The target is a pyridoxamine 5'-phosphate oxidase N-terminal domain-containing protein from Cnuibacter physcomitrellae: MRARTFEELGRERYVALTTYRRSGVAVTTPVWIVADGDDLLVVTGAQTGKAKRIRHTPRVTLRGSTVRGRVNERMDSTEGHAEIVTDEAGMAAAERAFREKYGWQFAASAVVENALVRDEAAGRILLRIRPA

The starting design is a helical minibinder of 77 residues: EEEFIEAIARIVKDNRDEVRAFLIKIADKPDSPEARKELVELFSRLSGGDDSLSEEKLSEFASEIPYLLVAIFFSSQ

The predicted pose of the binder on its target:
């Protein structure tokens, strides 16, 4: 079974995103995802392990789900390179795309996340993932 | 919808430790029927009967959010 294209991955509700520690150890987590042209966008917390790992190791791998919400590590993976989105226009466009795809759930999750974070101005960051 | 989101935010801010403990409790099975029922019961209790937090709206909120909260907050190791 061939690896899924970025376009196919962008249509999934959840995707398993793998990021890597400096040691090379893989860490896999589910994420919300949207397509943006040939790229994929992921929202995550600014102070998460994903964000920290991507800053030193931008290579990532992606898998679609074969069971409702479950990650199947036997599925073919797709490689990409992640960067943190910093421009205001890019961030605003991405937020619109996530709101269109996930609706009020996206807005509610942001509010809950912000209410749970105390001492770090952690908000959310956006990742742009390009094909490898 | 904005009134609902504002009410949720207020409850979370006022009850941060209890909501955090709940999220940790459900982290293993965040989309189970049990987790959804417990979220509705928790937020109904914390709301004090606020009309903007009806059982129906809380059930909609609960259907997807516990999983996403776990994915966003606690799976980022």
């Amino acid at each position: 079974m061939r690896a899924r294209t970025f376009e196919e991955l962008g249509r999934e509700r959840y995707v398993a995103l793998t990021t890597y520690r400096r040691s090379g150890v893989a860490v896999t987590t589910p994420v919300w995802i949207v397509a943006d042209g040939d790229d994929l966008l992921v929202v995550t917390g600014a102070q998460t392990g994903k964000a920290k790992r991507i800053r030193h190791t931008p290579r990532v791998t992606l898998r679609g789900s074969t069971v409702r919400g479950r990650v199947n590590e036997r599925m073919d993976s797709t490689e990409g390179h992640a960067e943190i989105v910093t421009d205001e226009a890019g961030m605003a466009a991405a937020e619109r795309a996530f709101r269109e795809k996930y609706g009020w759930q996206f807005a509610a999750s942001a509010v809950v996340e912000n209410a749970l974070v105390r001492d770090e101005a952690a908000g959310r960051i956006l990742l742009r993932i390009r094909p490898a | 919808e904005e009134e609902f989101i504002e009410a949720i935010a207020r409850i979370v801010k006022d009850n941060r430790d209890e909501v955090r403990a709940f999220l940790i409790k459900i982290a293993d099975k965040p989309d189970s029927p049990e987790a959804r029922k417990e979220l509705v019961e928790l937020f109904s209790r914390l709301s004090g009967g606020d009309d903007s937090l009806s059982e129906e709206k809380l059930s909609e909120f609960a259907s997807e959010i516990p999983y996403l909260l776990v994915a966003i907050f606690f799976s980022s190791q």

The site combines a largely helical stretch of the target, from Trp104 to Val117, with a strand around Pro30 and neighboring loops. Every structure and binding outcome described here is computed, not measured. The starting design, which has no reliable pose on the target, is the first lead, and each candidate makes its swaps in the current lead.

## Candidate 1

Swapping Glu1 to Leu and Asp17 to Glu gives a poorer predicted binder. Neither design docks reliably, so contacts cannot explain the decline or separate the swaps.

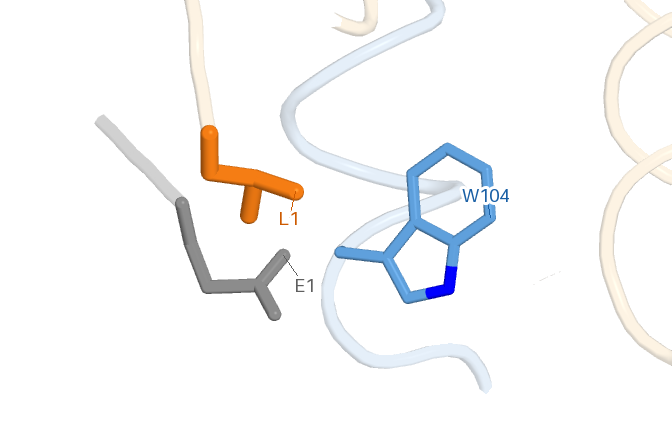
Glu1 to Leu near target Trp104, with the old side chain gray, the new one orange and target residues blue. The close-ups each come from a single predicted structure, whose polar contacts are dashed; the discussion ignores those that don't recur across predictions.

## Candidate 2

Leu23 to Tyr with Phe73 to Leu leaves predicted binding about level. Helix 2 gains an aromatic ring and helix 4 loses one, but the pose stays uncertain and neither swap is kept.

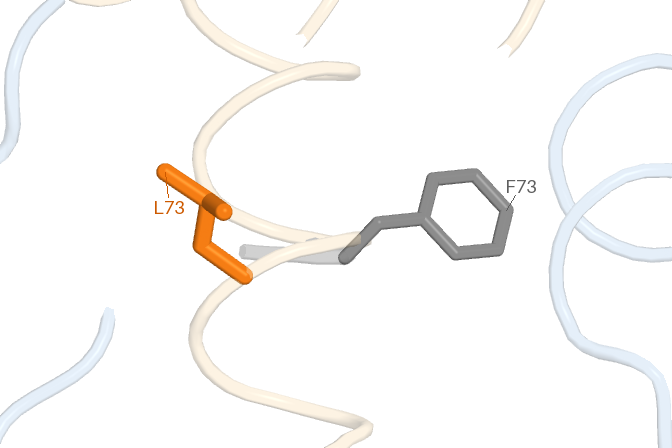
Phe73 to Leu, with no target residue close enough to draw.

## Candidate 3

Phe74 to Tyr is computed to be roughly neutral. It adds a hydroxyl to a ring in helix 4 without settling the pose, and the lead is unchanged.

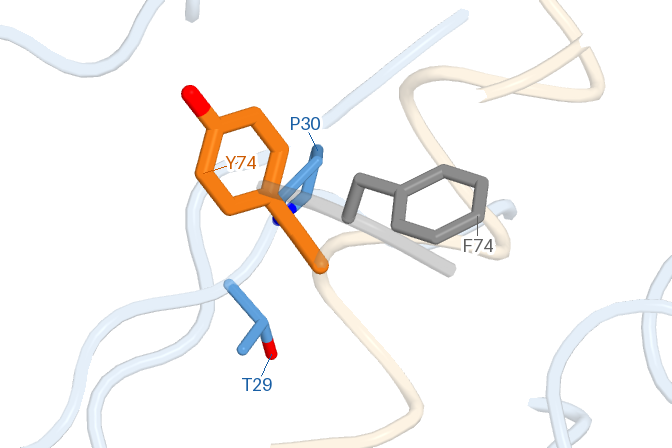
Phe74 to Tyr beside target Thr29 and Pro30.

## Candidate 4

Ala9 to Leu is predicted to destabilize the complex. It adds bulk to helix 1, but without a dependable pose the cause is unclear.

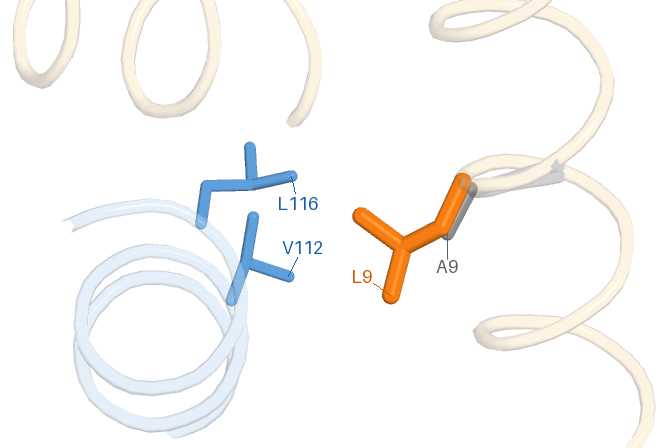
Ala9 to Leu beside target Val112 and Leu116.

## Candidate 5

Ile5 to Met makes little difference to predicted binding. The flexible methionine in helix 1 rests against target Ala108, whereas the isoleucine has no reliable placement. That contact brings no overall gain, so Ile5 stays.

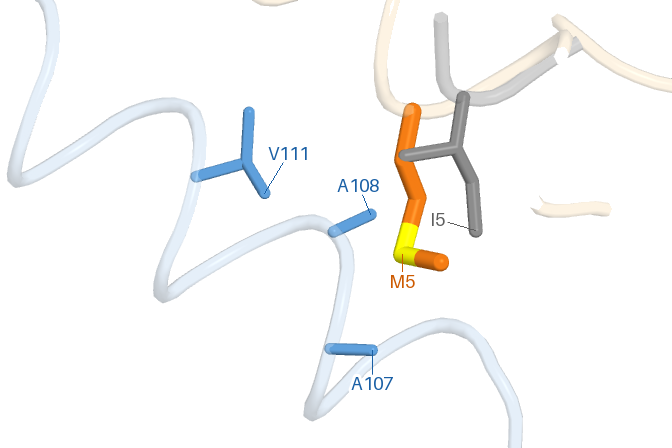
Ile5 to Met near target Ala107, Ala108 and Val111.

## Candidate 6

Arg16 to Glu is computed to be unfavorable. It reverses a charge in helix 2, though neither design is placed well enough to identify a lost partner.

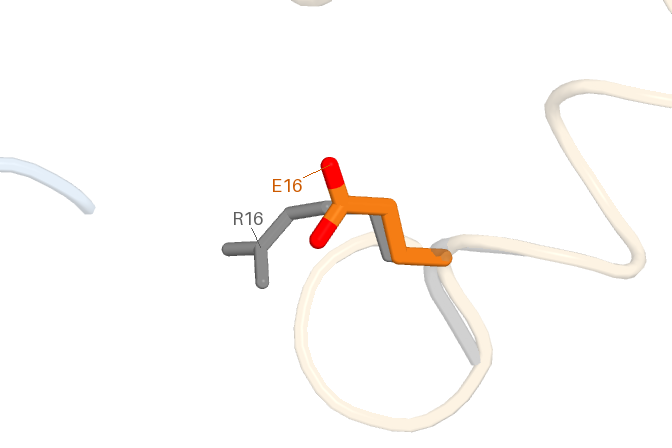
Arg16 to Glu, with no target residue within drawing range.

## Candidate 7

With Val12 to Ser and Phe61 to Lys, the design is a poorer predicted binder. Hydrophobic side chains in helices 1 and 4 become polar, which might weaken the binder's own packing, but the pose remains unresolved and neither swap can be singled out.

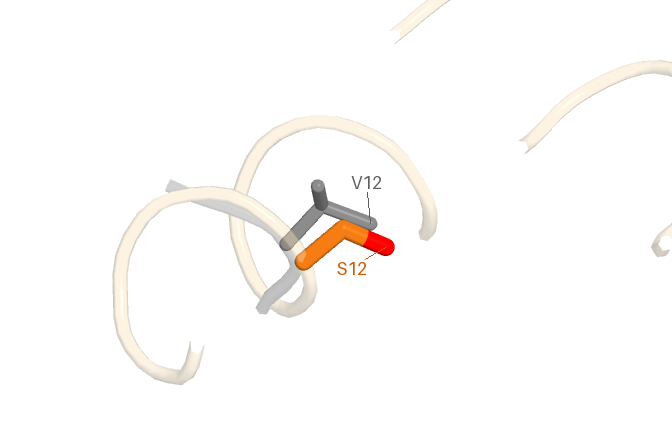
Val12 to Ser, shown without nearby target residues.

## Candidate 8

Glu2 to Arg together with Ser76 to Asn is predicted to stabilize the complex greatly. A defined pose emerges, in which Asn76, at the end of helix 4, hydrogen bonds to target Glu113 and Arg118 and lies against Val117. An amide can both donate and accept hydrogen bonds, which suits these oppositely charged partners. Arg2 in helix 1 makes no lasting target contact, although an indirect contribution cannot be excluded. Both swaps are carried forward.

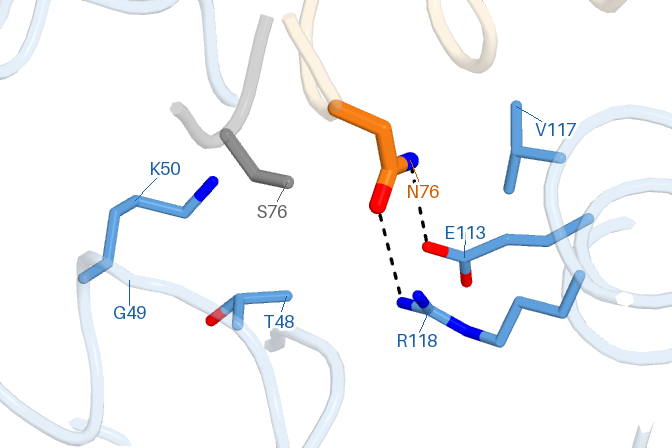
Ser76 to Asn among target Lys50, Glu113, Val117 and Arg118.

## Candidate 9

Leu68 to Ala is computed to be strongly unfavorable. In the current lead, this helix 4 leucine packs against target Trp32, Gln105 and Ser109; with alanine, the binder no longer docks reliably. A methyl group is probably too small to fill the space between the target's tryptophan and its helix.

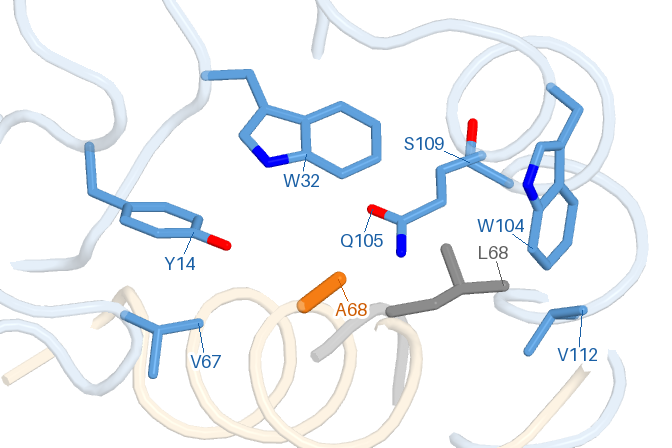
Leu68 to Ala amid target Trp32, Gln105 and Ser109.

## Candidate 10

Phe4 to Met yields a much poorer predicted binder. Neither side chain holds a steady target contact from helix 1, but binder Glu64 loses its hydrogen bond to target Trp104. The effect seems indirect: the ring may support the binder's own packing in a way methionine cannot.

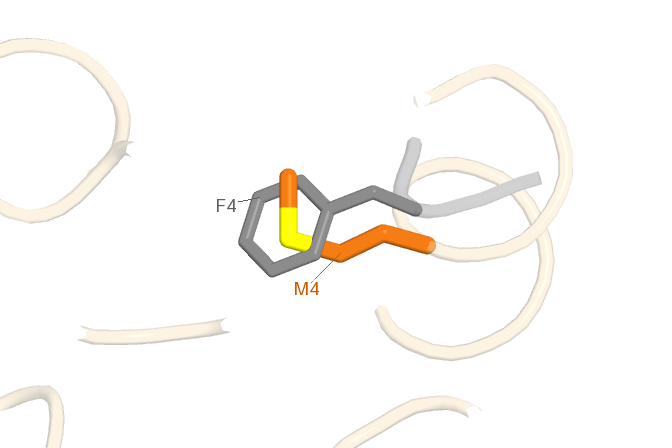
Phe4 to Met, with no target residue near enough to show.

## Candidate 11

Ala71 to Leu yields a much better predicted binder. From helix 4, alanine only grazes target Tyr14, Trp32 and Val67, while leucine packs against Tyr14, Pro30, Val31 and Trp32. The longer side chain appears to fill a hydrophobic hollow that alanine leaves largely empty. This becomes the current lead.

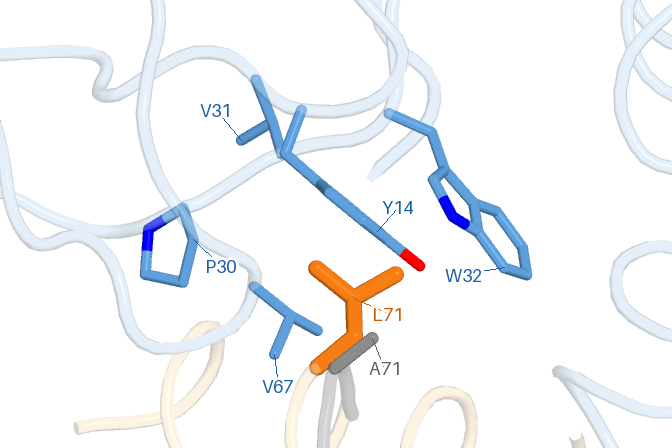
Ala71 to Leu among target Tyr14, Pro30, Val31, Trp32 and Val67.

## Candidate 12

Phe74 to Tyr, now made in the current lead, is predicted to destabilize the complex severely. Both rings lie against target Pro30 and Arg68, so the contacts do not explain the drop. The hydroxyl may be costly to bury there, a cost that could go unseen in candidate 3, which has no settled interface.

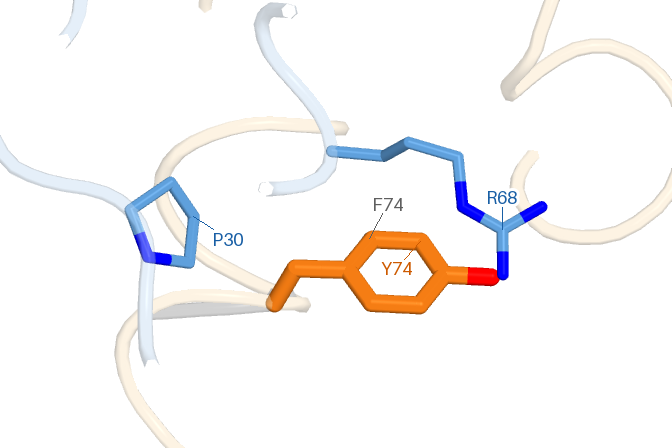
Phe74 to Tyr against target Pro30 and Arg68.

## Candidate 13

Combining Leu68 to Ile with Phe74 to Tyr is computed to be highly unfavorable. Leu68 touches target Trp32, Trp104, Gln105 and Ser109, whereas isoleucine keeps only Ser109 and shifts toward Ala108 and Val112. Tyr74 loses target Arg68 and just brushes Thr29 and Pro30, and the contacts of helices 1 and 2 rearrange. Because the tyrosine alone carries a large predicted penalty, the isoleucine's share is unknown.

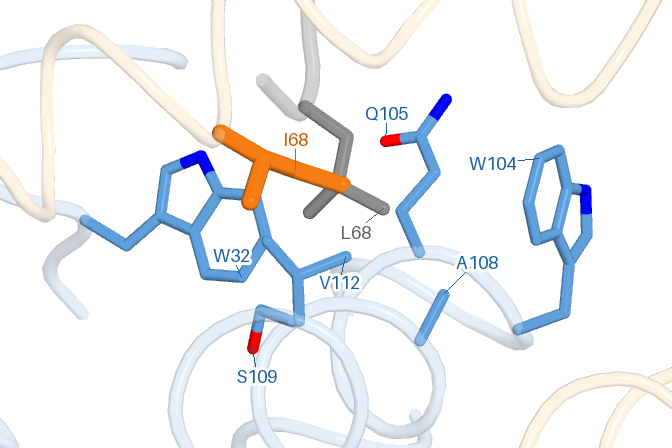
Leu68 to Ile near target Trp32, Trp104, Gln105, Ala108, Ser109 and Val112.

## Candidate 14

Lys13 to Ile plus Ile72 to Tyr makes a far poorer predicted binder. In the current lead, Lys13 in helix 1 rests on target Ala115, and Ile72 in helix 4 nestles against Ser109, Val112, Glu113 and Leu116. The candidate has no dependable pose. Tyrosine may be too large for that close fit, but either swap could be responsible.

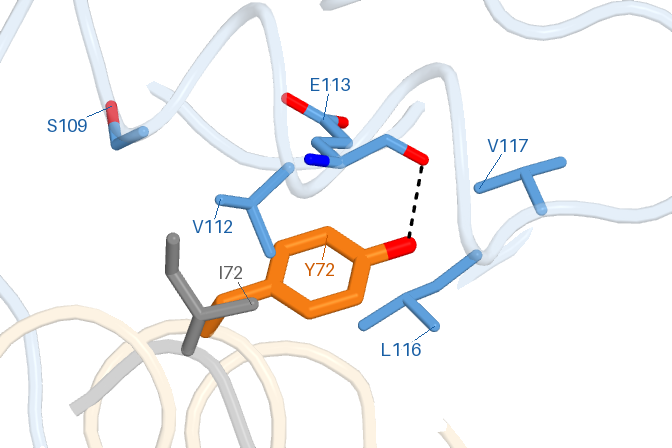
Ile72 to Tyr beside target Ser109, Val112, Glu113 and Leu116.

## Candidate 15

Tyr67 to Ser is computed to be favorable. This helix 4 position trades packing on target Tyr14 and Val67 for a hydrogen bond to Gln105. Binder Phe4 also reaches target Trp104, and Ile5 and Ala9 reach Val111, while Ile72 loses touch with Ser109. Removing the large ring may let helix 1 settle closer to the target. Ser67 joins the current lead.

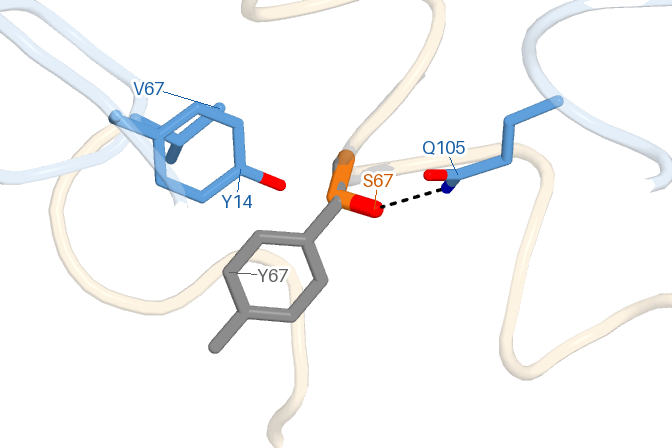
Tyr67 to Ser near target Tyr14, Val67 and Gln105.

## Candidate 16

Val12 to Ser, this time alone, is predicted to destabilize the complex. Valine in helix 1 packs against target Ala115 and Leu116, which serine scarcely reaches. Binder Arg16 also loses its packing and backbone hydrogen bond with Leu116, and gains packing on Arg118. A small polar group seems a poor cover for this hydrophobic patch.

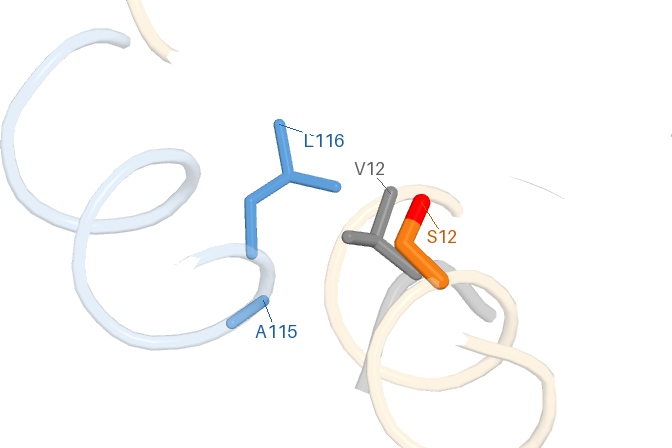
Val12 to Ser facing target Ala115 and Leu116.

## Candidate 17

Asp28 to Ala gives a poorer predicted binder. From a binder loop, the aspartate forms salt bridges with target Arg68 and Arg70, while alanine makes only glancing contact with Arg68. Losing this charge pairing is the likely cause. Farther away, binder Ala9 leaves target Val111, and Arg16 loses its hydrogen bond to the Leu116 backbone.

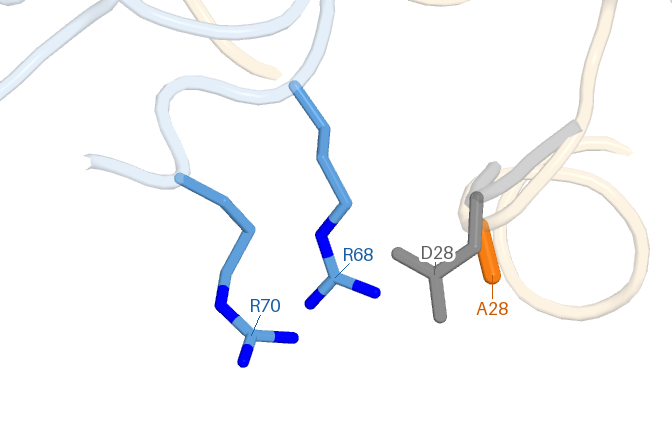
Asp28 to Ala opposite target Arg68 and Arg70.

## Candidate 18

Glu64 to Asp with Asn76 to Ser is computed to be unfavorable. Both shorten side chains in helix 4. Asp64 keeps its packing and backbone hydrogen bond with target Gln105 but no longer reaches Trp104. Ser76 still touches Val117 but lacks the hydrogen bonds to Glu113 and Arg118. Helix 1 also loses contacts with target Trp104 and Val111. Reduced reach at either position could account for the decline.

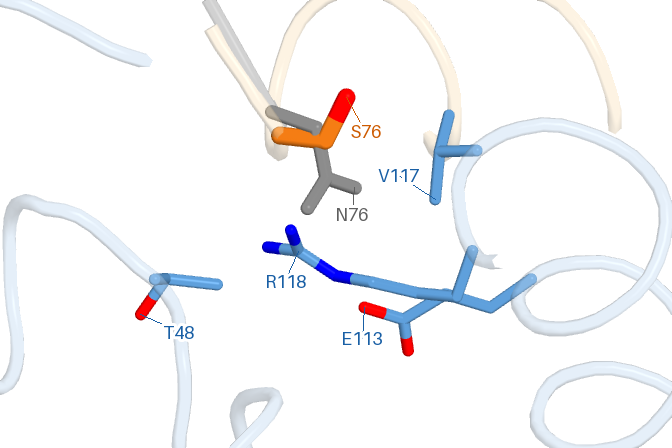
Asn76 to Ser near target Thr48, Glu113, Val117 and Arg118.

## The resulting design

The best design is candidate 15, which carries Glu2 to Arg, Tyr67 to Ser, Ala71 to Leu and Ser76 to Asn. It is a far better predicted binder than the starting design, and its modelled interface is well defined.

Its sequence is: EREFIEAIARIVKDNRDEVRAFLIKIADKPDSPEARKELVELFSRLSGGDDSLSEEKLSEFASEIPSLLVLIFFSNQ

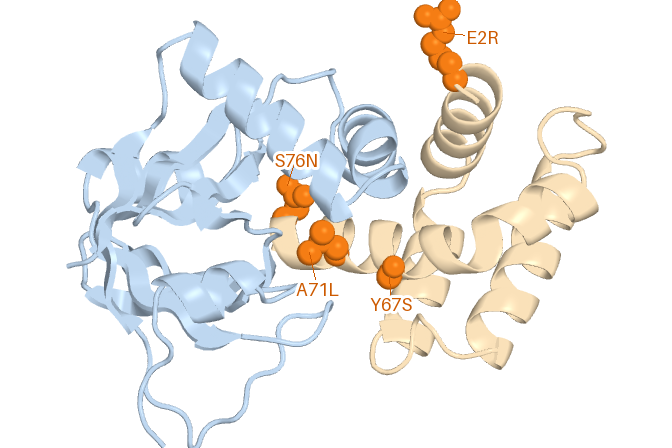
The final complex, with the target pale blue, the binder pale orange and the side chains that differ from the start as orange spheres.

## What the target wants

The predictions favor a hydrophobic face on binder helix 4. Leu71 fills the space by target Tyr14, Pro30, Val31 and Trp32, and Leu68 lies between Trp32 and the target helix. Ile72 meets target Val112 and Leu116, and Phe74 rests on Pro30 and Arg68. Helix 1 extends this surface, with Val12 on target Ala115 and Leu116 and Phe4 on Trp104.

Around that core, the models favor matched polar groups: an acid at binder position 28 for target Arg68 and Arg70, and a small hydrogen-bonding residue at 67 for Gln105. Asn76 pairs with target Glu113 and Arg118, though its benefit is never tested alone. Binder Arg16 adds a salt bridge to target Asp119 and hydrogen bonds to the neighboring backbone.

The predictions argue against alanine at binder positions 28, 68 and 71, serine at 12, methionine at 4, and tyrosine at 67 or 74. They favor side chains sized to their space, enlarged where a hydrophobic hollow is open and trimmed where a small polar group can reach a partner.